Designing a minibinder against a Burkholderia transposase

The target is a putative transposase from Burkholderia, possibly just one domain of it. The site is a mostly helical surface with a glycine-rich loop beside it.

Target sequence: MVSHVREHFGELDRLLQSTRGIGQVSSACLIAQLPELGKLNRRQIAALVGVAPVACDSGSRQGRRRVQRGRFEIRRVLYMATLTATRHNPAIEAFYQRLKAAGKLSKVALVACMRKLLTMLNAMVKSNTPWDDSLHLA

The starting binder has 72 residues: ESMEEILEKMEELFKEMEKKGFNSPMFFLFKDIYQKMKSAYESGEYESEEEAELMYDQMLELLEMLKFMLNQ

Backbone model:
């Protein structure tokens, strides 16, 4: 029983770490603290973590703080992984640069990158398919 | 903050958590991850500035998660 759990964790861990920006720590945190990953659709998972664009901008700073505190540890992990990814993951870097070129404020672009990274990880887990930069750069 | 300073903080945190009786599967997993990263750093198993930056970022992530666990 224990060996089966460790084998499943190891497979999921390797899948998540195939993503530049997701290391051993980020992967472990996602597995332990976001069991819904791969089990919800992209809208549901983004809303659960608190990176959906509509929910975050209800027009007050207090509303924004409450959304940020809903799953603070996961949002914090995702934020740190995204910062790394904007520098070291070609697909996320390209997406960030396109948003900046389109005139988005840096923090708006970063939240969009967090959502893109999260939804791509969700799709990877759902399909059990490793990250492929070529599929995301086009 | 240097990697050496972060490693010292990590050693202190793990000691404190052990004294407090932390024994969850996640705690042991983080300890295993920490030991692997520490060993890679001490052996010089990073070949580029990028690889060193990735290792540093992961160590910072671990530090944040340990602090969170300790304050639960």
């Amino acid at each position: 029983m224990v060996s089966h759990v460790r084998e499943h964790f190891g497979e999921l861990d390797r899948l998540l770490q195939s993503t530049r920006g997701i290391g051993q720590v980020s992967s472990a945190c996602l597995i332990a603290q976001l069991p819904e990953l791969g089990k919800l659709n992209r809208r549901q998972i983004a809303a659960l973590v608190g990176v959906a664009p509509v929910a975050c901008d209800s027009g007050s700073r207090q509303g924004r703080r409450r959304v940020q505190r809903g799953r603070f540890e996961i949002r914090r992990v995702l934020y740190m992984a995204t910062l790394t990814a904007t520098r070291h993951n070609p697909a996320i870097e390209a997406f960030y640069q396109r948003l900046k070129a389109a005139g988005k404020l840096s923090k708006v672009a970063l939240v969009a990158c967090m959502r893109k990274l999260l939804t791509m990880l969700n799709a990877m887990v759902k399909s059990n398919t490793p990250w492929d930069d070529s599929l995301h750069l086009a | 903050e240097s990697m050496e300073e972060i490693l010292e903080k990590m050693e202190e945190l793990f000691k404190e958590m052990e004294k407090k009786g932390f024994n969850s599967p996640m705690f042991f997993l983080f300890k295993d991850i920490y030991q692997k990263m520490k060993s890679a750093y001490e052996s010089g198993e990073y070949e580029s500035e990028e690889e060193a930056e990735l290792m540093y970022d992961q160590m910072l992530e671990l530090l944040e998660m340990l602090k969170f666990m300790l304050n639960q």

Nothing here is measured in a lab: the structures are predictions, and each effect is judged from a computed score for the interface.

The site includes the target's Arg20 to Gly23 loop, the following stretch from Gln24 to Gln33, and a helical run from Glu73 to His88. The binder meets it with helices 2 and 3. Each round mutates the running best and is compared with it. Below, target residues are labeled as such, and the rest belong to the binder.

Round 1 tries Leu54Ile and Glu64Ala in helix 3, and computed binding drops sharply. Leu54 rests against target His88, while Glu64 only grazes target Arg76 and Met80. The variant cannot be placed reliably, so there are no new contacts to interpret, and either mutation could be responsible. The starting design stays.

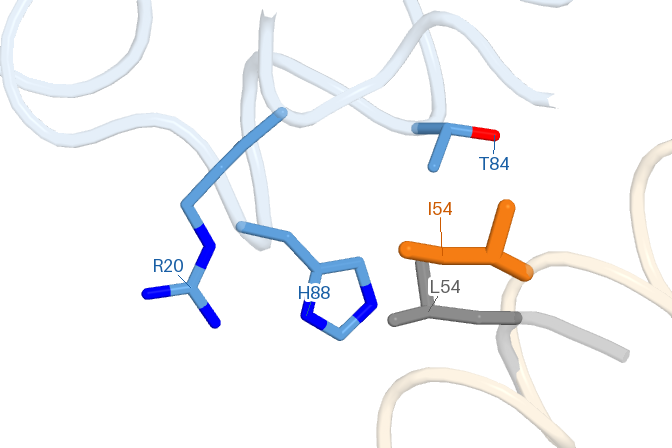
Leu54Ile near target Arg20, Thr84 and His88, with the old side chain gray, the new one orange and target residues blue. Throughout, dashed lines are the polar contacts of just the one model drawn; a bond that most other predictions lack is treated as absent in the text.

Round 2 combines Glu61Leu with Glu64Asp and is strongly favored by the calculation. Glu61 hydrogen bonds to target Ser26, but also lies against target Val25 and Met80. Leucine gives up the hydrogen bonds, touches all three residues and adds target Val77, so this greasy patch probably suits a hydrocarbon better than a charge. Meanwhile the shorter Asp64 forms a salt bridge with target Arg76. The credit can't be divided, and both mutations enter the running best.

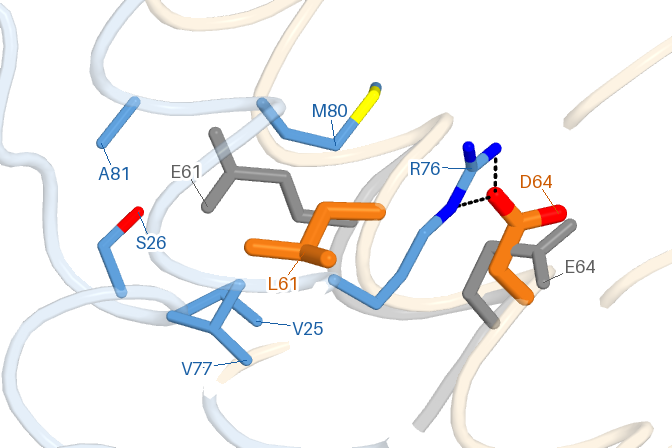
Glu61Leu and Glu64Asp with target Val25, Ser26, Arg76, Val77 and Met80.

With Leu60Gln and Phe68Met in round 3, computed binding is essentially unchanged. Neither residue at 60 has a lasting target contact, and Met68 leans on target Glu73 just as Phe68 does, suggesting that the ring is dispensable. Neither mutation is kept.

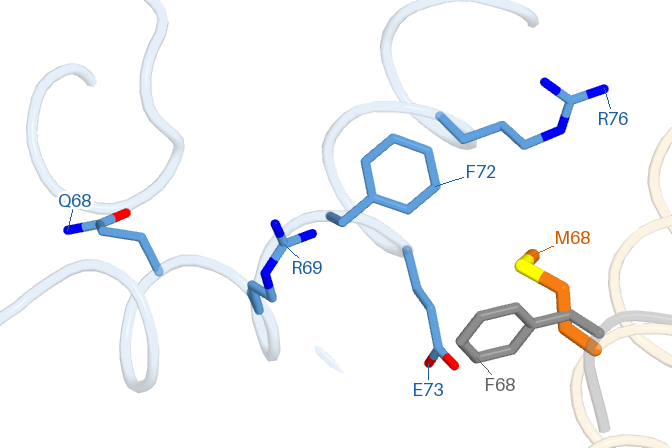
Phe68Met with target Phe72, Glu73 and Arg76.

Met26Asp and Leu62Phe, in round 4, are expected to hurt badly. Met26, in helix 2, sits against target Ala32, whereas the short, charged aspartate finds no stable partner. Phe62 still touches target Val25, as the leucine does, but the binder shifts and Glu53 no longer rests on target His88. Lost nonpolar contact at 26 or extra bulk at 62 could explain it. The pair is discarded.

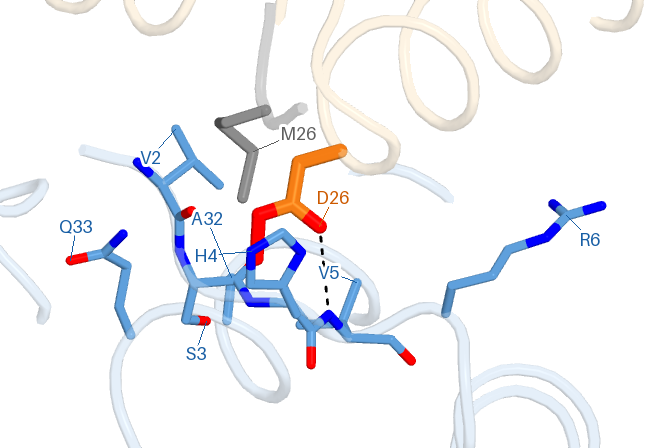
Met26Asp with target residues including Ala32 and Gln33.

Round 5 brings Gln58Phe and Met65Tyr, and the predicted effect is strongly negative. In the running best, Gln58 lies over target Gly23 and Val25 and hydrogen bonds to the backbone of target Gln24, Val25 and Ser26, plus that serine's side chain. Met65 contacts target Cys29, Arg76 and Val77. The variant has no dependable pose and is dropped. Phenylalanine cannot make those hydrogen bonds, a plausible cause, though the bulky tyrosine may contribute.

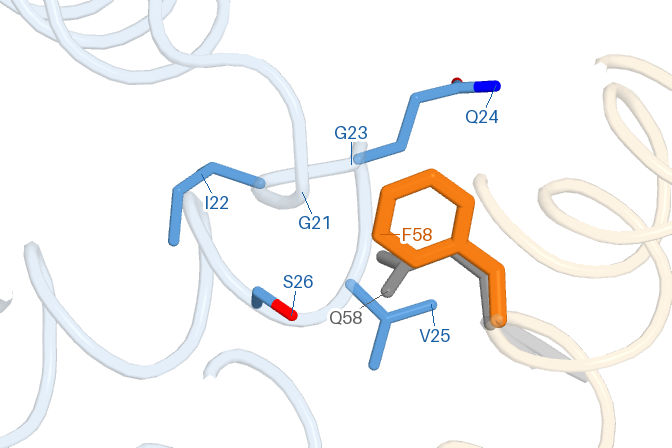
Gln58Phe laid onto the earlier design's pose, beside target Gly23, Gln24, Val25 and Ser26.

In round 6, Asp57Leu with Met65Glu is far inferior by the score. Asp57 hydrogen bonds to target Thr84 and forms a salt bridge with target Arg87; leucine does neither and only brushes target Met80 and Thr84. Glu65 keeps the contact with target Cys29 and pairs with target Arg76, but brings its negative charge close to target Glu73. One new salt bridge apparently cannot offset the lost bonds and the repulsion, and the running best stands.

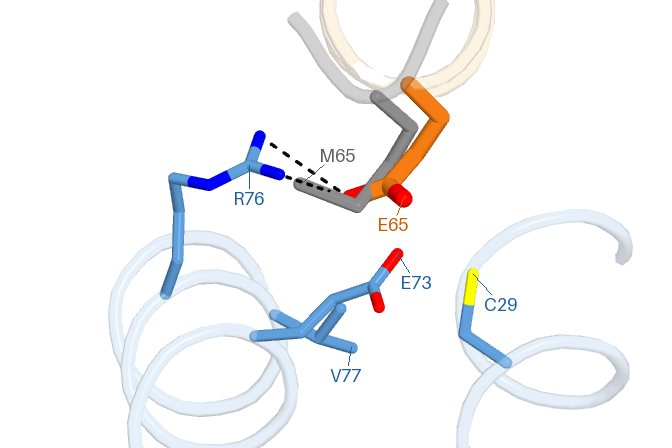
Met65Glu among target Cys29, Glu73, Arg76 and Val77.

For round 7, Glu50His and Leu54Val, the predicted effect is about neutral. His50 gives up the glutamate's salt bridge with target Arg20, but stays against target His88 and adds a hydrogen bond to it. Leu54, which has lain on target Gly21 and Gly23 since round 2, becomes a valine touching target His88. This end of the interface seems able to trade contacts. Neither change is carried forward.

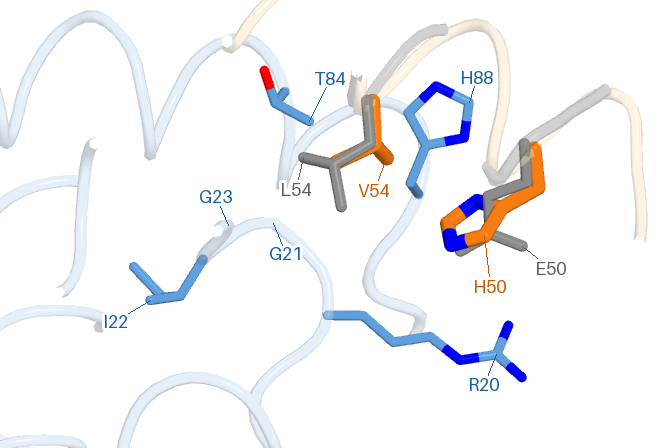
Leu54Val and Glu50His with target Arg20, Gly21, Gly23 and His88.

Round 8 tests Gln58Ile and Phe68His, which the calculation heavily disfavors. No reliable pose emerges, so the fate of the contact between position 68 and target Glu73 is unknown. Isoleucine has no polar tip to replace Gln58's hydrogen bonds, and since 68 already tolerates methionine, 58 is the likelier culprit. Both are left behind.

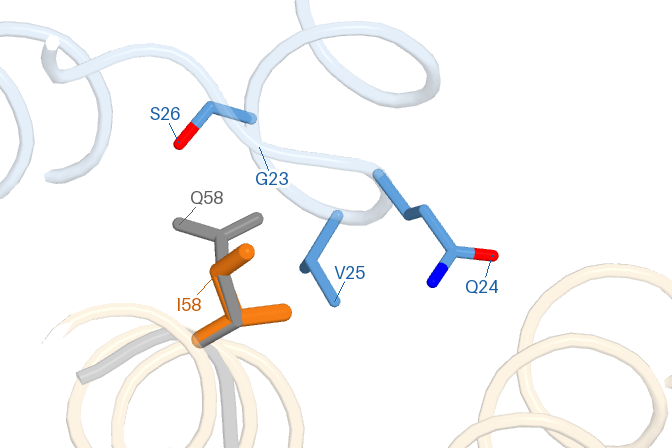
Gln58Ile laid onto the earlier design's pose, with target Gly23 through Ser26.

Leu54Met and Leu61Val follow in round 9, and computed binding goes down steeply. Met54 keeps target Gly21 and swaps target Gly23 for target Ile22 and Thr84. Val61 holds target Val25 and Met80 but loses target Ser26 and Val77, so it is probably too short for the patch. The hydrogen bonds from Glu53 to target His88 and from Asp57 to target Thr84 also disappear. The pair is rejected.

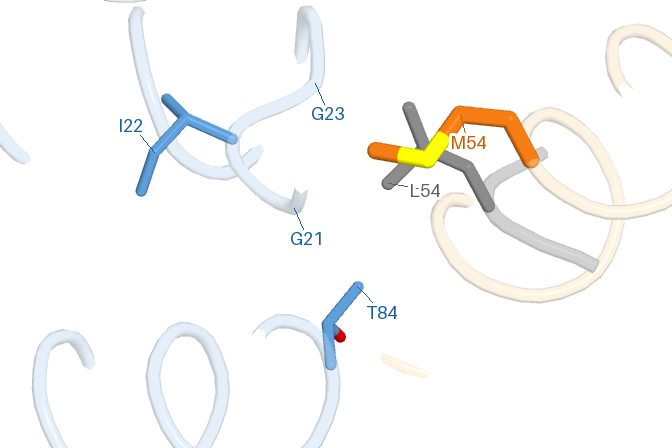
Leu54Met with target Gly21, Ile22, Gly23 and Thr84.

Round 10, Glu53Gln with Leu60Lys, is expected to hurt. Gln53 still touches target His88 but lacks the glutamate's hydrogen bond, and Lys60, like the leucine, has no consistent partner. Elsewhere, Glu50 loses its salt bridge with target Arg20, Leu54 leaves target Gly23 and Met65 leaves target Cys29. Removing an acid and adding a base may be a poor match for this arginine-bearing surface. Neither mutation stays.

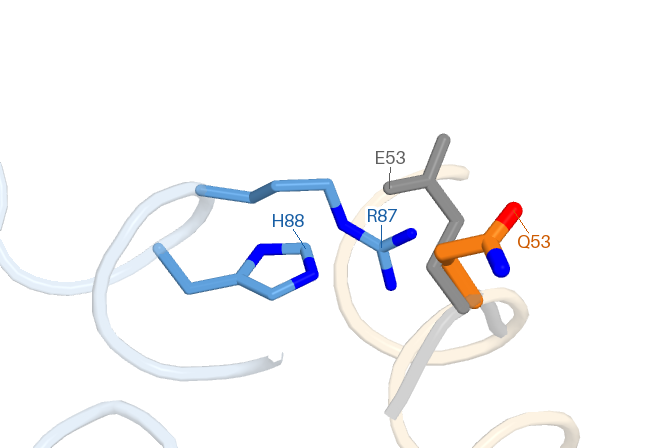
Glu53Gln next to target Arg87 and His88.

Round 11 pairs Glu50Lys with Gln58Leu, and the predicted effect is large and negative. The variant has no trustworthy placement, but chemistry offers two possible reasons. Lysine puts a positive charge where Glu50 pairs with target Arg20, and leucine cannot hydrogen bond to the target backbone as Gln58 does. The running best is unchanged.

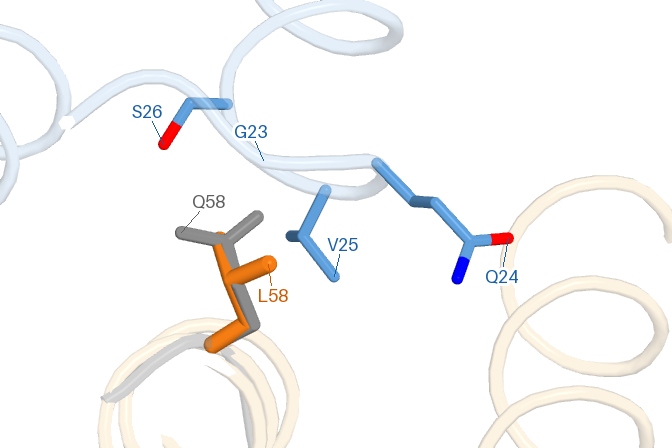
Gln58Leu laid onto the earlier design's pose, near target Gly23, Gln24, Val25 and Ser26.

In round 12 the mutations are Met10Leu and Leu60Ile, and computed binding goes up. Position 10, in helix 1, has no regular target contact before or after, so any effect there is presumably indirect. Ile60 reaches target Met80, a nonpolar contact that leucine, glutamine and lysine do not sustain, and Met26 picks up target Cys29. Either mutation may account for the gain, and both join the running best.

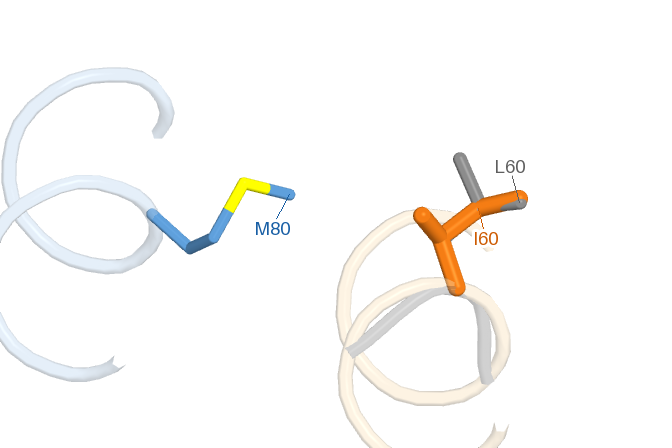
Leu60Ile beside target Met80.

Round 13 tries Leu61Phe and Met65Ile, a combination disfavored by the calculation. Phe61 keeps all the leucine's partners and adds target Ala81, while Ile65 retains target Cys29 but loses target Arg76 and Val77. Glu53's hydrogen bond to target His88 goes too, as do contacts from Met26 and Leu54. The ring may be crowding the interface, or isoleucine may lack the reach needed at 65. The pair is dropped.

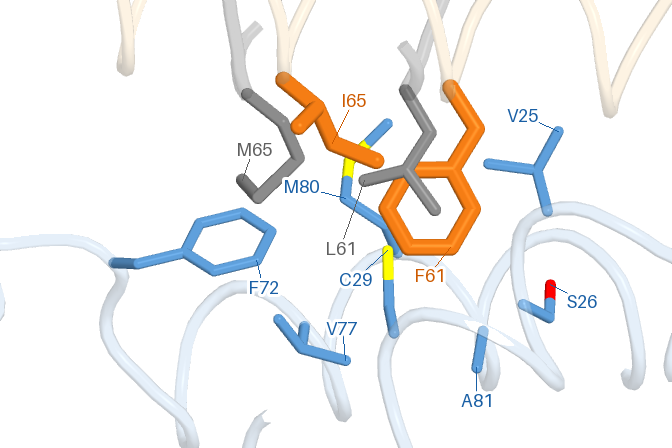
Leu61Phe and Met65Ile with target Val25, Ser26, Cys29, Val77, Met80 and Ala81.

Gln58Glu and Met65Gln, in round 14, are superior by the score. Glu58 preserves every contact the glutamine makes. Backbone NH groups at the start of a helix are natural partners for a carboxylate, so the charge may strengthen the hydrogen bonds to target Gln24, Val25 and Ser26. Gln65 lets go of target Arg76 and Val77, stays on target Cys29 and hydrogen bonds to target Gln33, without the charge that Glu65 brought. The two effects aren't separated, and both mutations go into the running best.

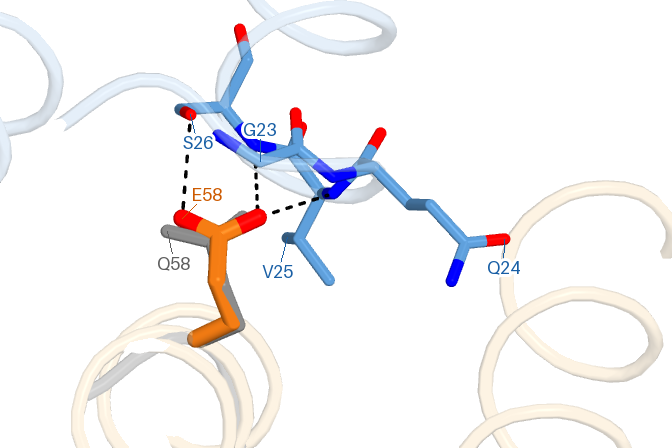
Gln58Glu with target Gly23, Gln24, Val25 and Ser26.

Round 15 makes Leu61Met and Phe68Asn, and computed binding stays about level. Leu61 now contacts target Val25, Ser26 and Met80; the flexible methionine covers these plus target Val77 and Ala81. Asn68 loses the contact with target Glu73. Either both changes matter little or they cancel, and neither is adopted.

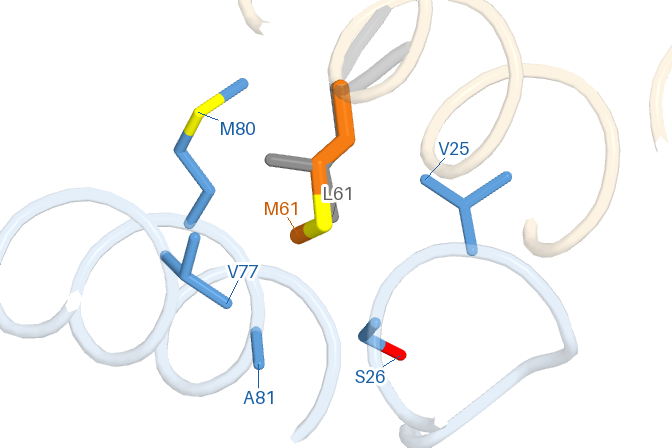
Leu61Met with target Val25, Ser26, Val77, Met80 and Ala81.

For Glu53Gln with Glu58Asn in round 16, the predicted effect is negative. Gln53 again lacks the hydrogen bond to target His88. Asn58 still bonds to the backbone of target Val25 and Ser26, but misses the backbone of target Gln24 and the side chain of target Ser26, probably because it is one carbon shorter. The running best keeps both glutamates.

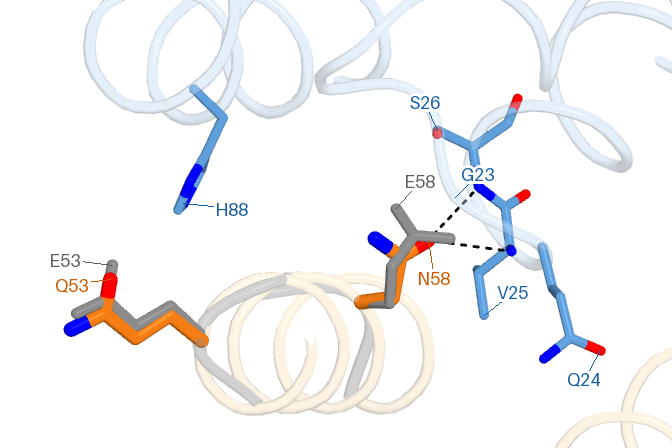
Glu58Asn and Glu53Gln with target Gly23 through Ser26 and His88.

Round 17 tests Met26Ile and Asp64Glu, which are expected to hurt considerably. Met26 spans target Ala28, Cys29 and Ala32, but in the variant the binder shifts and Ile26 lands on target Val77. Glu64 loses the aspartate's salt bridge with target Arg76 and its contact with target Met80, and Leu61 also comes off target Met80. Both changes look conservative, so shape and length appear to matter at one or both positions. Neither is kept.

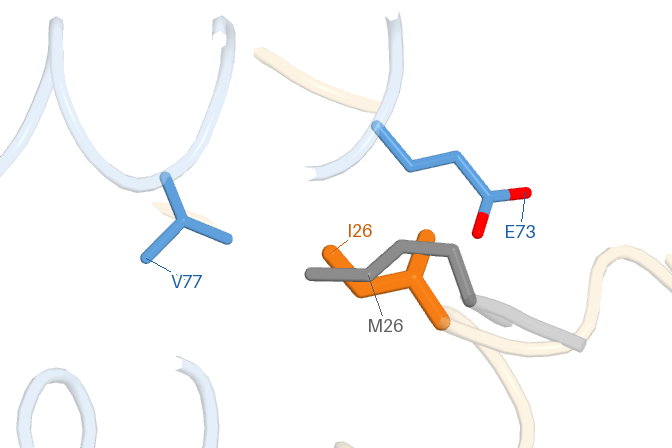
Met26Ile with target Glu73 and Val77, the old binder laid onto the new pose.

The best design overall is the one from round 14, carrying Met10Leu, Gln58Glu, Leu60Ile, Glu61Leu, Glu64Asp and Met65Gln. It has a confidently modelled interface and far better predicted binding than the start.

Final sequence: ESMEEILEKLEELFKEMEKKGFNSPMFFLFKDIYQKMKSAYESGEYESEEEAELMYDEMILLLDQLKFMLNQ

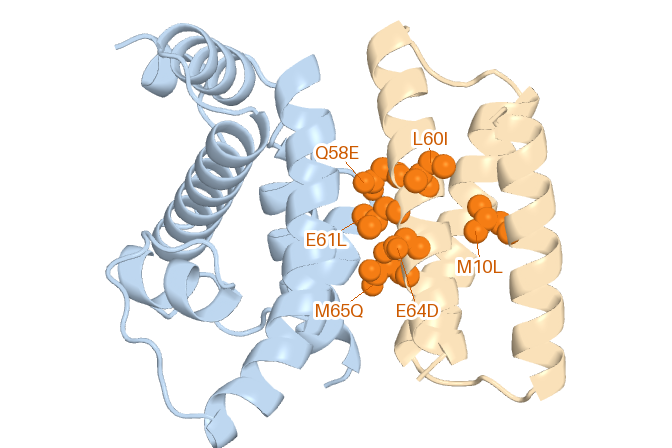
The whole final complex, with the target pale blue, the binder pale orange and side chains that differ from the start as orange spheres.

So what does this target want? Since every round changes two residues, single-position advice is inference. The predictions favor glutamate, or otherwise glutamine, at 58 to meet the target backbone from Gln24 to Ser26; every variant with a nonpolar residue there loses a reliable pose. They favor leucine or methionine at 61, against target Val25 and Met80, over glutamate, valine or phenylalanine. Around that center, they favor Asp57 for target Thr84 and Arg87, Asp64 for target Arg76, Glu53 for target His88, and a long, uncharged residue at 65, such as glutamine reaching target Gln33.

Helix 2 supplies nonpolar cover, with Met26 on target Ala28, Cys29 and Ala32, and the pose shifts in both rounds that replace it. Positions 50, 54 and 68 accept some substitutions, while Ile60's contact with target Met80 does not persist in the final model. The predictions argue against stripping the acids that face the target's arginines and histidine, placing a negative charge near target Glu73, and assuming that a chemically similar side chain will fit the same way.